# Minibinder design against Aspergillus translationally-controlled tumor protein homolog

The target is the translationally-controlled tumor protein homolog from Aspergillus.

Target sequence: MIIYKDIISGDEVLSDTYNIKTVDGVLYECDCRKYLKKTNEDFELEGANPSAEGGDDEGGAEGGEVMVHDIEDQFRLVWLKAEDGAKPPKDAFKGHLKTYMKKVLKALQDKGAPDETINEFKKGAPAAVNKILKNYDNYDVLMGESMDGDAMHILIDFREDGVTPYATLWKHGLEEMKV

Starting minibinder sequence: SNMSKEEKEAFFEEQVEKLRELAEEGKAKGFSEEEIINALESMPFPNKDWDMHQAVLWLKAKMEVIRELRQ

The predicted pose of the binder on its target:
Amino acid sequence: MIIYKDIISGDEVLSDTYNIKTVDGVLYECDCRKYLKKTNEDFELEGANPSAEGGDDEGGAEGGEVMVHDIEDQFRLVWLKAEDGAKPPKDAFKGHLKTYMKKVLKALQDKGAPDETINEFKKGAPAAVNKILKNYDNYDVLMGESMDGDAMHILIDFREDGVTPYATLWKHGLEEMKV
Amino acid sequence: SNMSKEEKEAFFEEQVEKLRELAEEGKAKGFSEEEIINALESMPFPNKDWDMHQAVLWLKAKMEVIRELRQ
């Protein structure tokens, strides 16, 4: 089993139990599932109920249950939003991405990543950034458990079928940990 | 904006103190802890011009104050 850790925060954010596709050479995408979870803090540690179903529930606490994504629950991801689901504006996210790209590149260089890996990131990152920014309004934005503002923001959207959620992560912002 | 570690800590503590003050005002007005927690959870970002670090630190501060109210 491989766990993927954020190279900046060290947070665990993905595993090879997901069907991971590489997109544009620099992004990982994986389909997610949604299911109901108990919201009692004292008992949230285990036993995520896998009975995901489509419905009008968009999440939120009602009678001690909330709809969660499987990746969100498994890795204790935290929503980057305030009241009414409002996330920070696109310009704030763009500012984060500019800094994040520099930090990822520096991390690759510092750990002596192969030139091919560094060039893959440099080549693919500009187009991927533009695509993400163009679609920013469609994303839910999550972060790792430590809530490190310098680290990766994980993006959730729906596939073209309108019902299958998927997560987008930066390939080069992750390091593998075999467990 | 590249905040230093010290600037991040100061901003976080400032937000915690502001949110604690709002909670104490709610208690003084006779609201229950649950009513105060629901009000805090319903807050929009206080400043539309915050960068991502400030937004994240405020969310951390809100979670901290809610945790204090639940103990």

All structures and binding effects described here are inferred by computation rather than measured.

1. True or false: with H53→N, the binder no longer binds as well as the starting design? False; it is predicted to bind better. In the binder's third helix, H53 rests against target G149 and D150 and hydrogen bonds to D150. Asparagine keeps that bond and the G149 contact but no longer packs against D150, so a compact amide may serve the acidic partner with less crowding. The substitution is kept, and this design becomes the incumbent, the best so far.

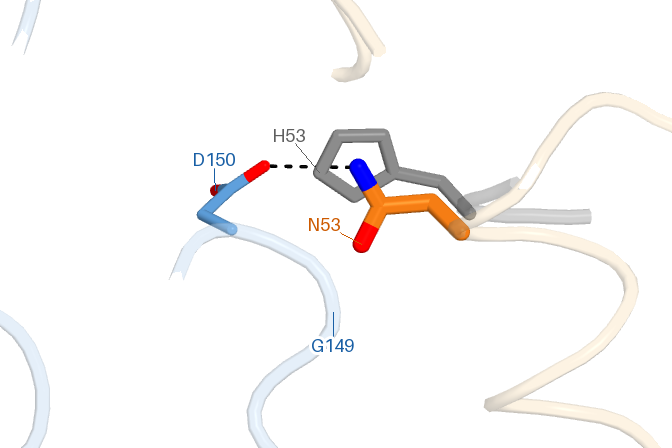
H53→N beside target G149 and D150, with the old side chain in gray, the new one in orange and target residues in blue. Each close-up shows one of several predicted models, with close polar atoms joined by dashes; a bond that most other predictions lack is treated as absent in the text.

2. If the incumbent acquires K48→P, which way does binding move? Probably nowhere; the prediction stays flat. Binder K48 sits in a loop and only grazes target P89, as does the proline that replaces it. Removing a positive charge and restricting the backbone seem to matter little at this edge of the interface, and the incumbent keeps its lysine.

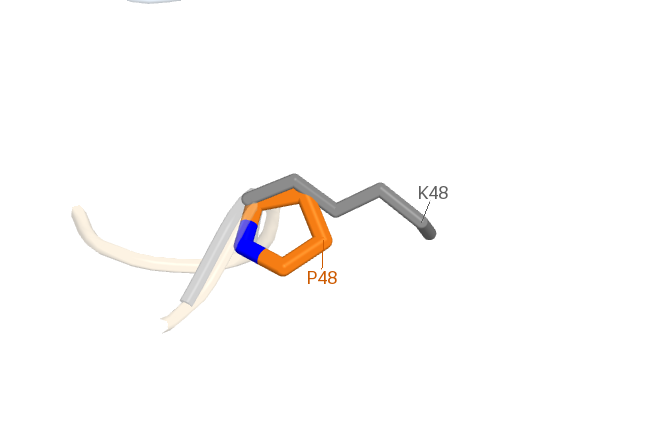
K48→P on the binder, with no target residue close enough to be drawn.

3. Does A55→Y impair binding to the target? No, it improves predicted binding. Alanine at this third-helix position scarcely reaches target P88, whereas tyrosine lies against target P88, P89 and A92. Proline rings and an alanine methyl group make good partners for an aromatic face, so the gain plausibly comes from covering a nonpolar patch that the short side chain leaves open. Y55 joins N53 in the incumbent.

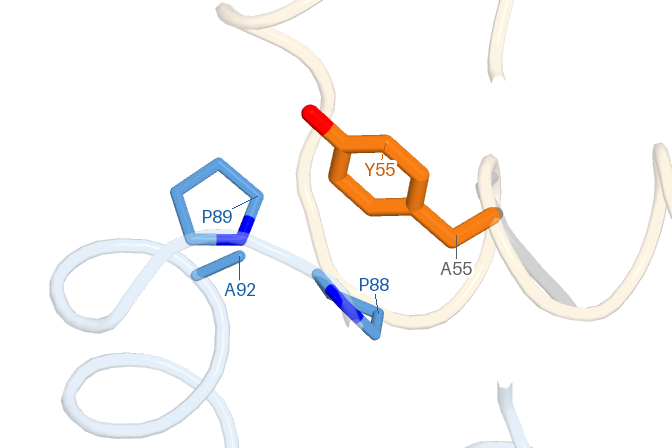
A55→Y with target P88, P89 and A92.

4. True or false: with V56→I, the binder falls behind the incumbent? False; it is expected to bind about as well. From the third helix, V56 nestles against target L80, M143, M147 and G149, a largely hydrophobic surface. Isoleucine meets the same residues. Like valine, it branches right next to the backbone, which may preserve the fit while its extra carbon adds little. Valine stays.

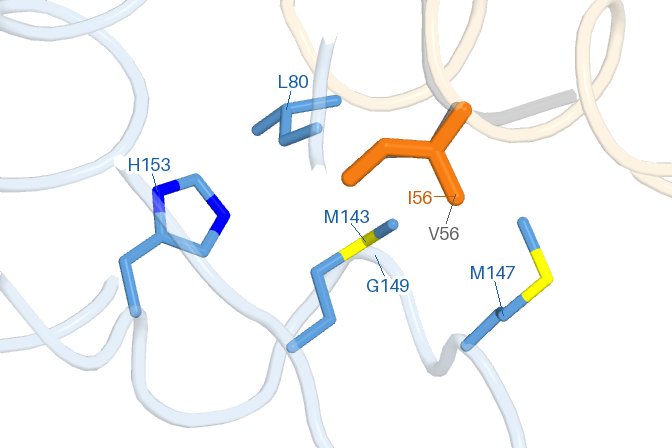
V56→I with target L80, M143, M147, G149 and H153.

5. Suppose the incumbent takes on F45→H: where does binding go? Sharply downward, the prediction says. F45 extends from a binder loop to lie against target K81, A82, K87 and P88, while histidine manages only a glancing contact with A82. Binder Y55 also loses its packing with target A92, and a backbone hydrogen bond that the incumbent's S1 makes to target T99 disappears. The smaller, more polar ring seems a poor replacement on this target loop, and F45 is retained.

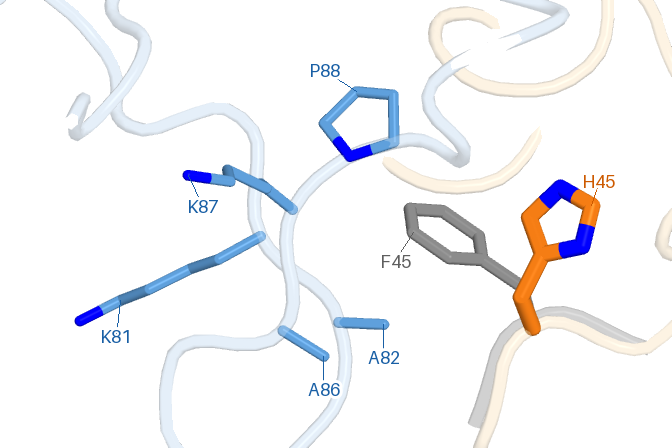
F45→H with target K81, A82, A86, K87 and P88.

6. Does K48→P impair binding now that the incumbent carries Y55? No; modelled binding is left intact. Either loop residue merely brushes target P89, as in round 2, and the substitution is not carried forward. The hydrogen bond from binder S1 to target T99 is lost here without an evident penalty, which suggests that its loss explains little of the drop in round 5.

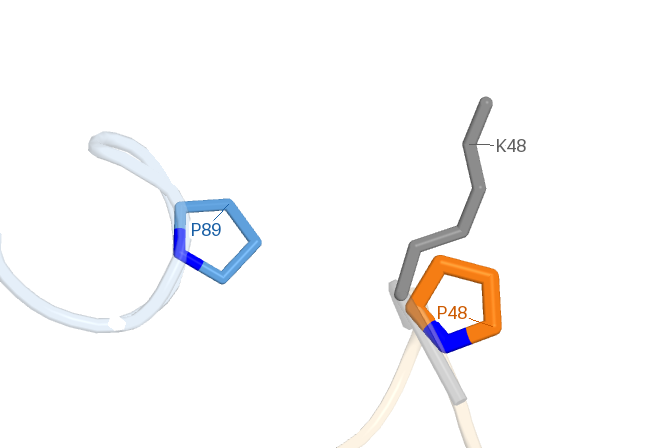
K48→P with target P89.

7. True or false: W58→F weakens the incumbent's hold on the target? False; the computed binding is about the same. Although position 58 belongs to the binder's third helix, neither tryptophan nor phenylalanine makes a lasting contact with the target from there. Exchanging one aromatic ring for a smaller one apparently leaves the interface undisturbed, and W58 remains.

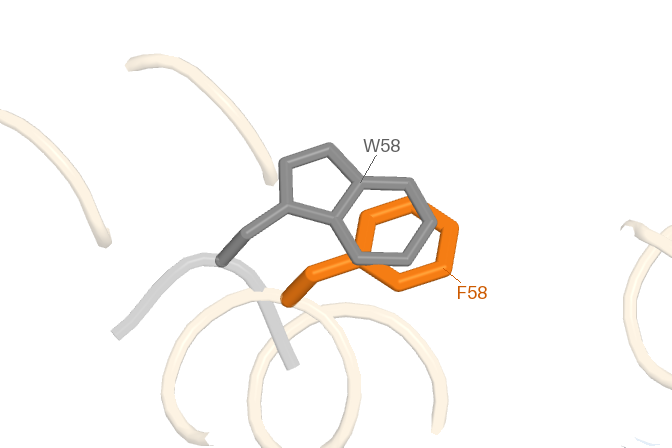
W58→F on the binder, with no target residue near enough to be shown.

8. If S42→K enters the incumbent, in which direction does binding shift? Most likely neither; it is predicted to hold level. S42, in the binder's second helix, has only a passing contact with target E83. Lysine could in principle pair with that glutamate, but its contact is just as faint and no salt bridge appears. A nearby opposite charge is evidently not enough here, so serine stays.

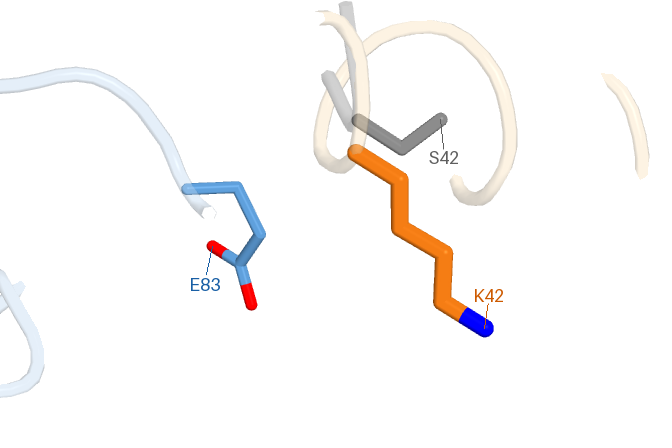
S42→K with target E83.

9. Does D51→N harm binding? No; predicted binding is essentially unchanged. This binder loop residue just skims target A92, whether it is aspartate or asparagine. The substitution removes a negative charge while preserving shape, and alanine has no charge to respond to the difference. The bond between binder S1 and target T99 drops out again at no apparent cost, and the incumbent stands.

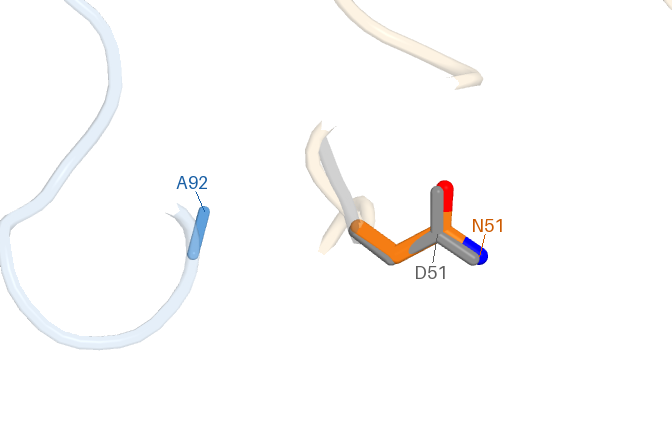
D51→N with target A92.

10. True or false: with F45→Y, the binder no longer matches the incumbent? True, it is predicted to bind less well. Tyrosine preserves the loop position's packing with target K81, A82, K87 and P88 and adds hydrogen bonds to the backbone of K81 and A82. Binder S1 loses its bond to target T99, but that is tolerated in other rounds, so the contacts do not explain the decline. One possibility is that stripping water from the new hydroxyl costs more than its bonds repay. Phenylalanine stays.

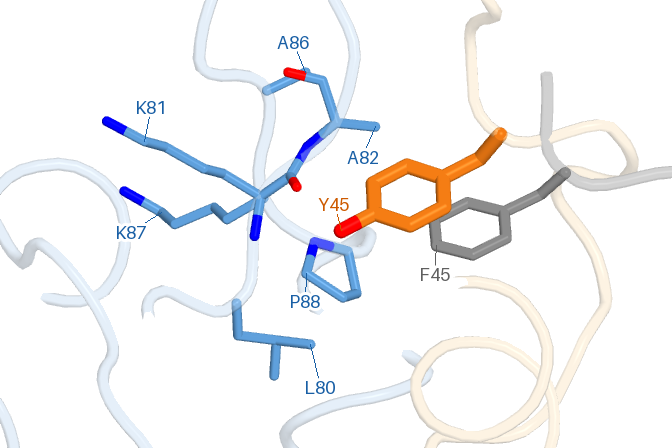
F45→Y with target L80, K81, A82, A86, K87 and P88.

11. Were the incumbent to acquire F45→A, which way would binding move? Downward, and by a large predicted margin. Alanine has no stable contact with the target, so the packing against target K81, A82, K87 and P88 vanishes, and the binder shifts its position. Binder Y55 comes off target A92, and binder S1 releases target T99. Together with round 5, this suggests that F45 anchors its own loop and helps seat the neighboring helix. The substitution is discarded.

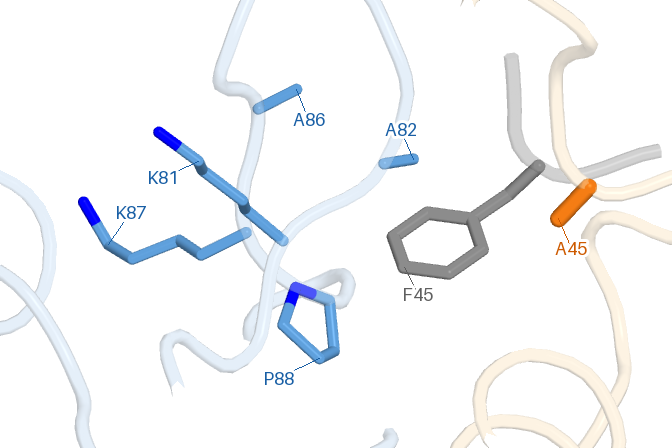
F45→A with target K81, A82, A86, K87 and P88.

12. Does L59→W impair binding? Yes, predicted binding is severely impaired. L59, in the binder's third helix, leans on target L80. Tryptophan keeps that contact and reaches target K81 as well, but binder M52 loses its own contact with L80. The bulky ring may disturb how the helix settles around that leucine, outweighing the extra surface it covers. The incumbent keeps L59.

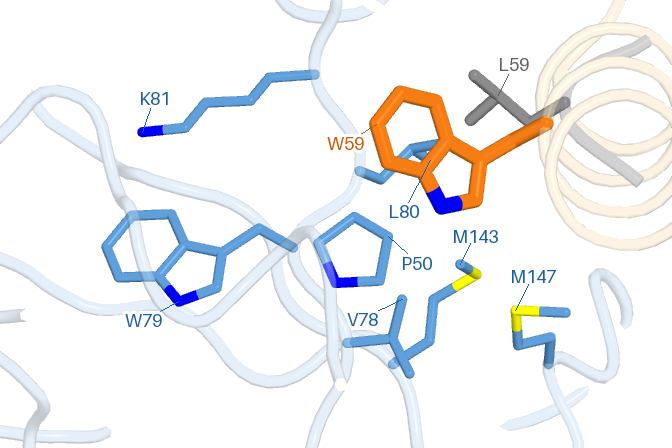
L59→W with target P50, V78, W79, L80, K81, M143 and M147.

13. True or false: Y55→F leaves the binder weaker than the incumbent? False; it is modelled to bind just about as well. Phenylalanine covers target P88, P89 and A92 from the third helix, as tyrosine does. The hydroxyl therefore looks dispensable, pointing to the aromatic ring as the source of the gain in round 3. Y55 remains in place.

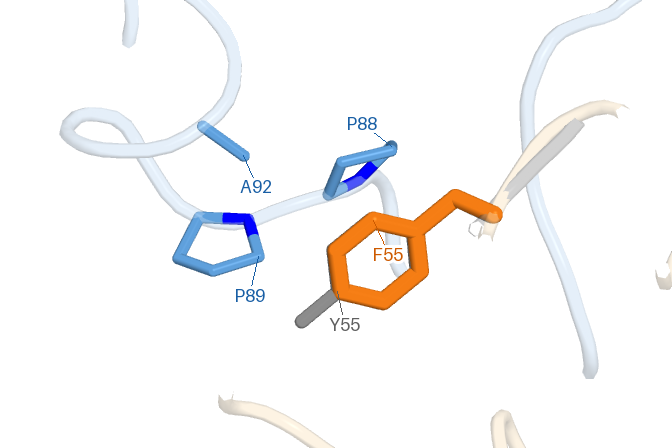
Y55→F with target P88, P89 and A92.

14. Imagine the incumbent with V56→L: where does binding head? Steeply downward, according to the prediction. Leucine still meets target M143 and M147 but gives up valine's contacts with L80 and G149, and the bond from binder S1 to target T99 also goes. Isoleucine is the same size and is tolerated in round 4, so shape is the likelier cause. Leucine branches one carbon farther from the helix backbone, which may keep it from filling the same space. V56 is retained.

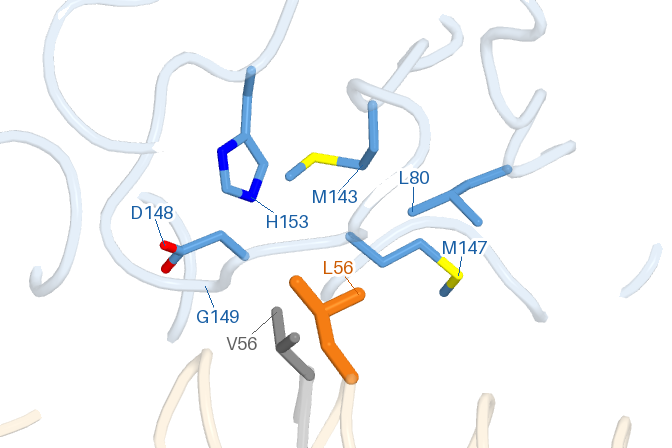
V56→L with target L80, M143, M147, D148, G149 and H153.

15. Does D51→Y damage binding? No; binding is expected to remain intact. Despite its much greater size, tyrosine makes only the marginal contact with target A92 that aspartate does. Unlike binder position 55, this loop position apparently does not lay an aromatic ring against the target's surface. The incumbent keeps D51.

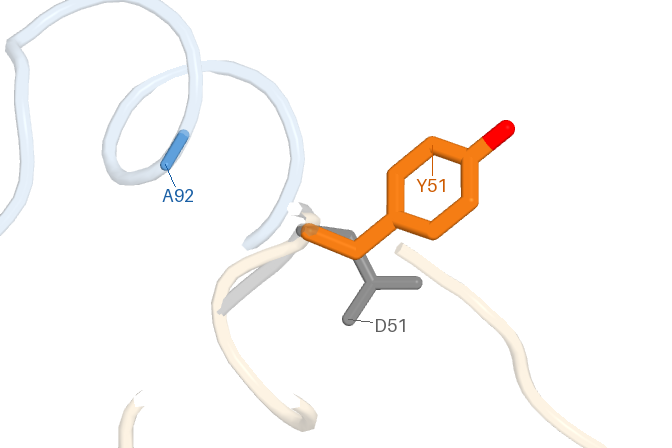
D51→Y with target A92.

16. True or false: with N53→Y, the binder holds the target less well than the incumbent does? False; the two are predicted to bind about equally. On the third helix, tyrosine keeps the contact with target G149 and trades asparagine's hydrogen bond to target D150 for packing against it. Meanwhile, the backbone hydrogen bond from binder S1 moves from target T99 to D150. These changes may offset one another, and N53 stays.

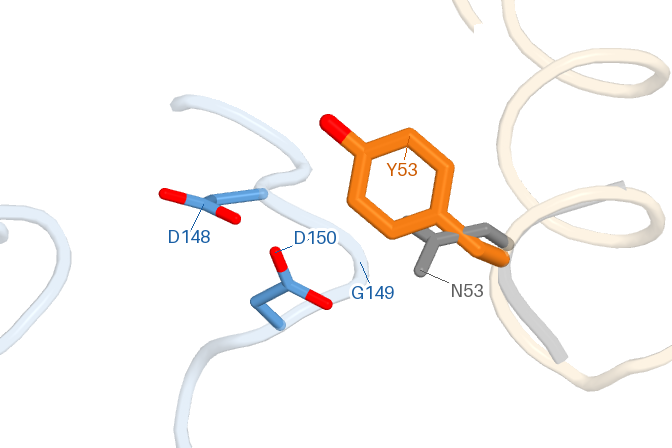
N53→Y with target D148, G149 and D150.

The best design overall is the incumbent from round 3, carrying H53→N + A55→Y. It is predicted to bind far better than the starting design, and its interface is modelled with confidence.

Final sequence: SNMSKEEKEAFFEEQVEKLRELAEEGKAKGFSEEEIINALESMPFPNKDWDMNQYVLWLKAKMEVIRELRQ

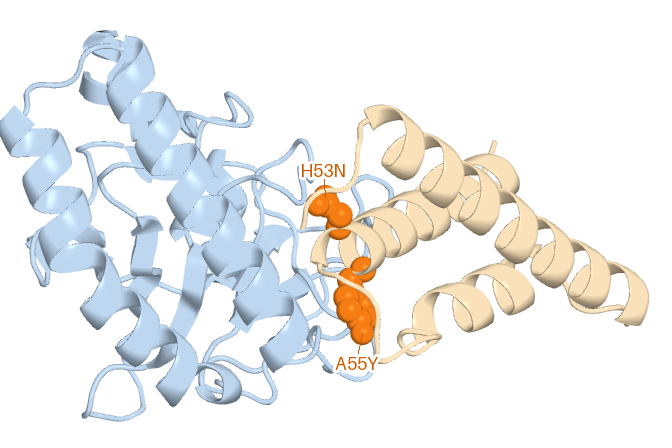
The whole final complex, with the target in pale blue, the binder in pale orange and the side chains that differ from the start as orange spheres.

The predictions favor a binder that covers this target's nonpolar patches with closely fitting side chains. At binder position 45, they favor phenylalanine against target K81, A82, K87 and P88. At position 55, they favor an aromatic ring, either tyrosine or phenylalanine, over target P88, P89 and A92. Position 56 does best with valine or isoleucine against target L80, M143, M147 and G149, and position 59 with leucine beside target L80. Near target G149 and D150, asparagine at binder position 53 is preferred to histidine, with tyrosine about as good as asparagine.

Other modelled contacts complete the interface, though no round tests their importance directly. Binder M52 sits among target L80, P88, A92, F93, H96 and H153, binder K60 and M63 rest on target M147, and binder K8 forms a salt bridge with target D150. The substitutions tried at binder positions 42, 48, 51 and 58, which have little or no target contact, leave predicted binding flat.

What the predictions argue against is disturbing the central fit: histidine or alanine at binder position 45, leucine at 56 and tryptophan at 59 are all very costly, and even tyrosine at 45 is a step back despite its added hydrogen bonds. At these positions, they favor a nonpolar side chain of matching shape over extra bulk or polarity.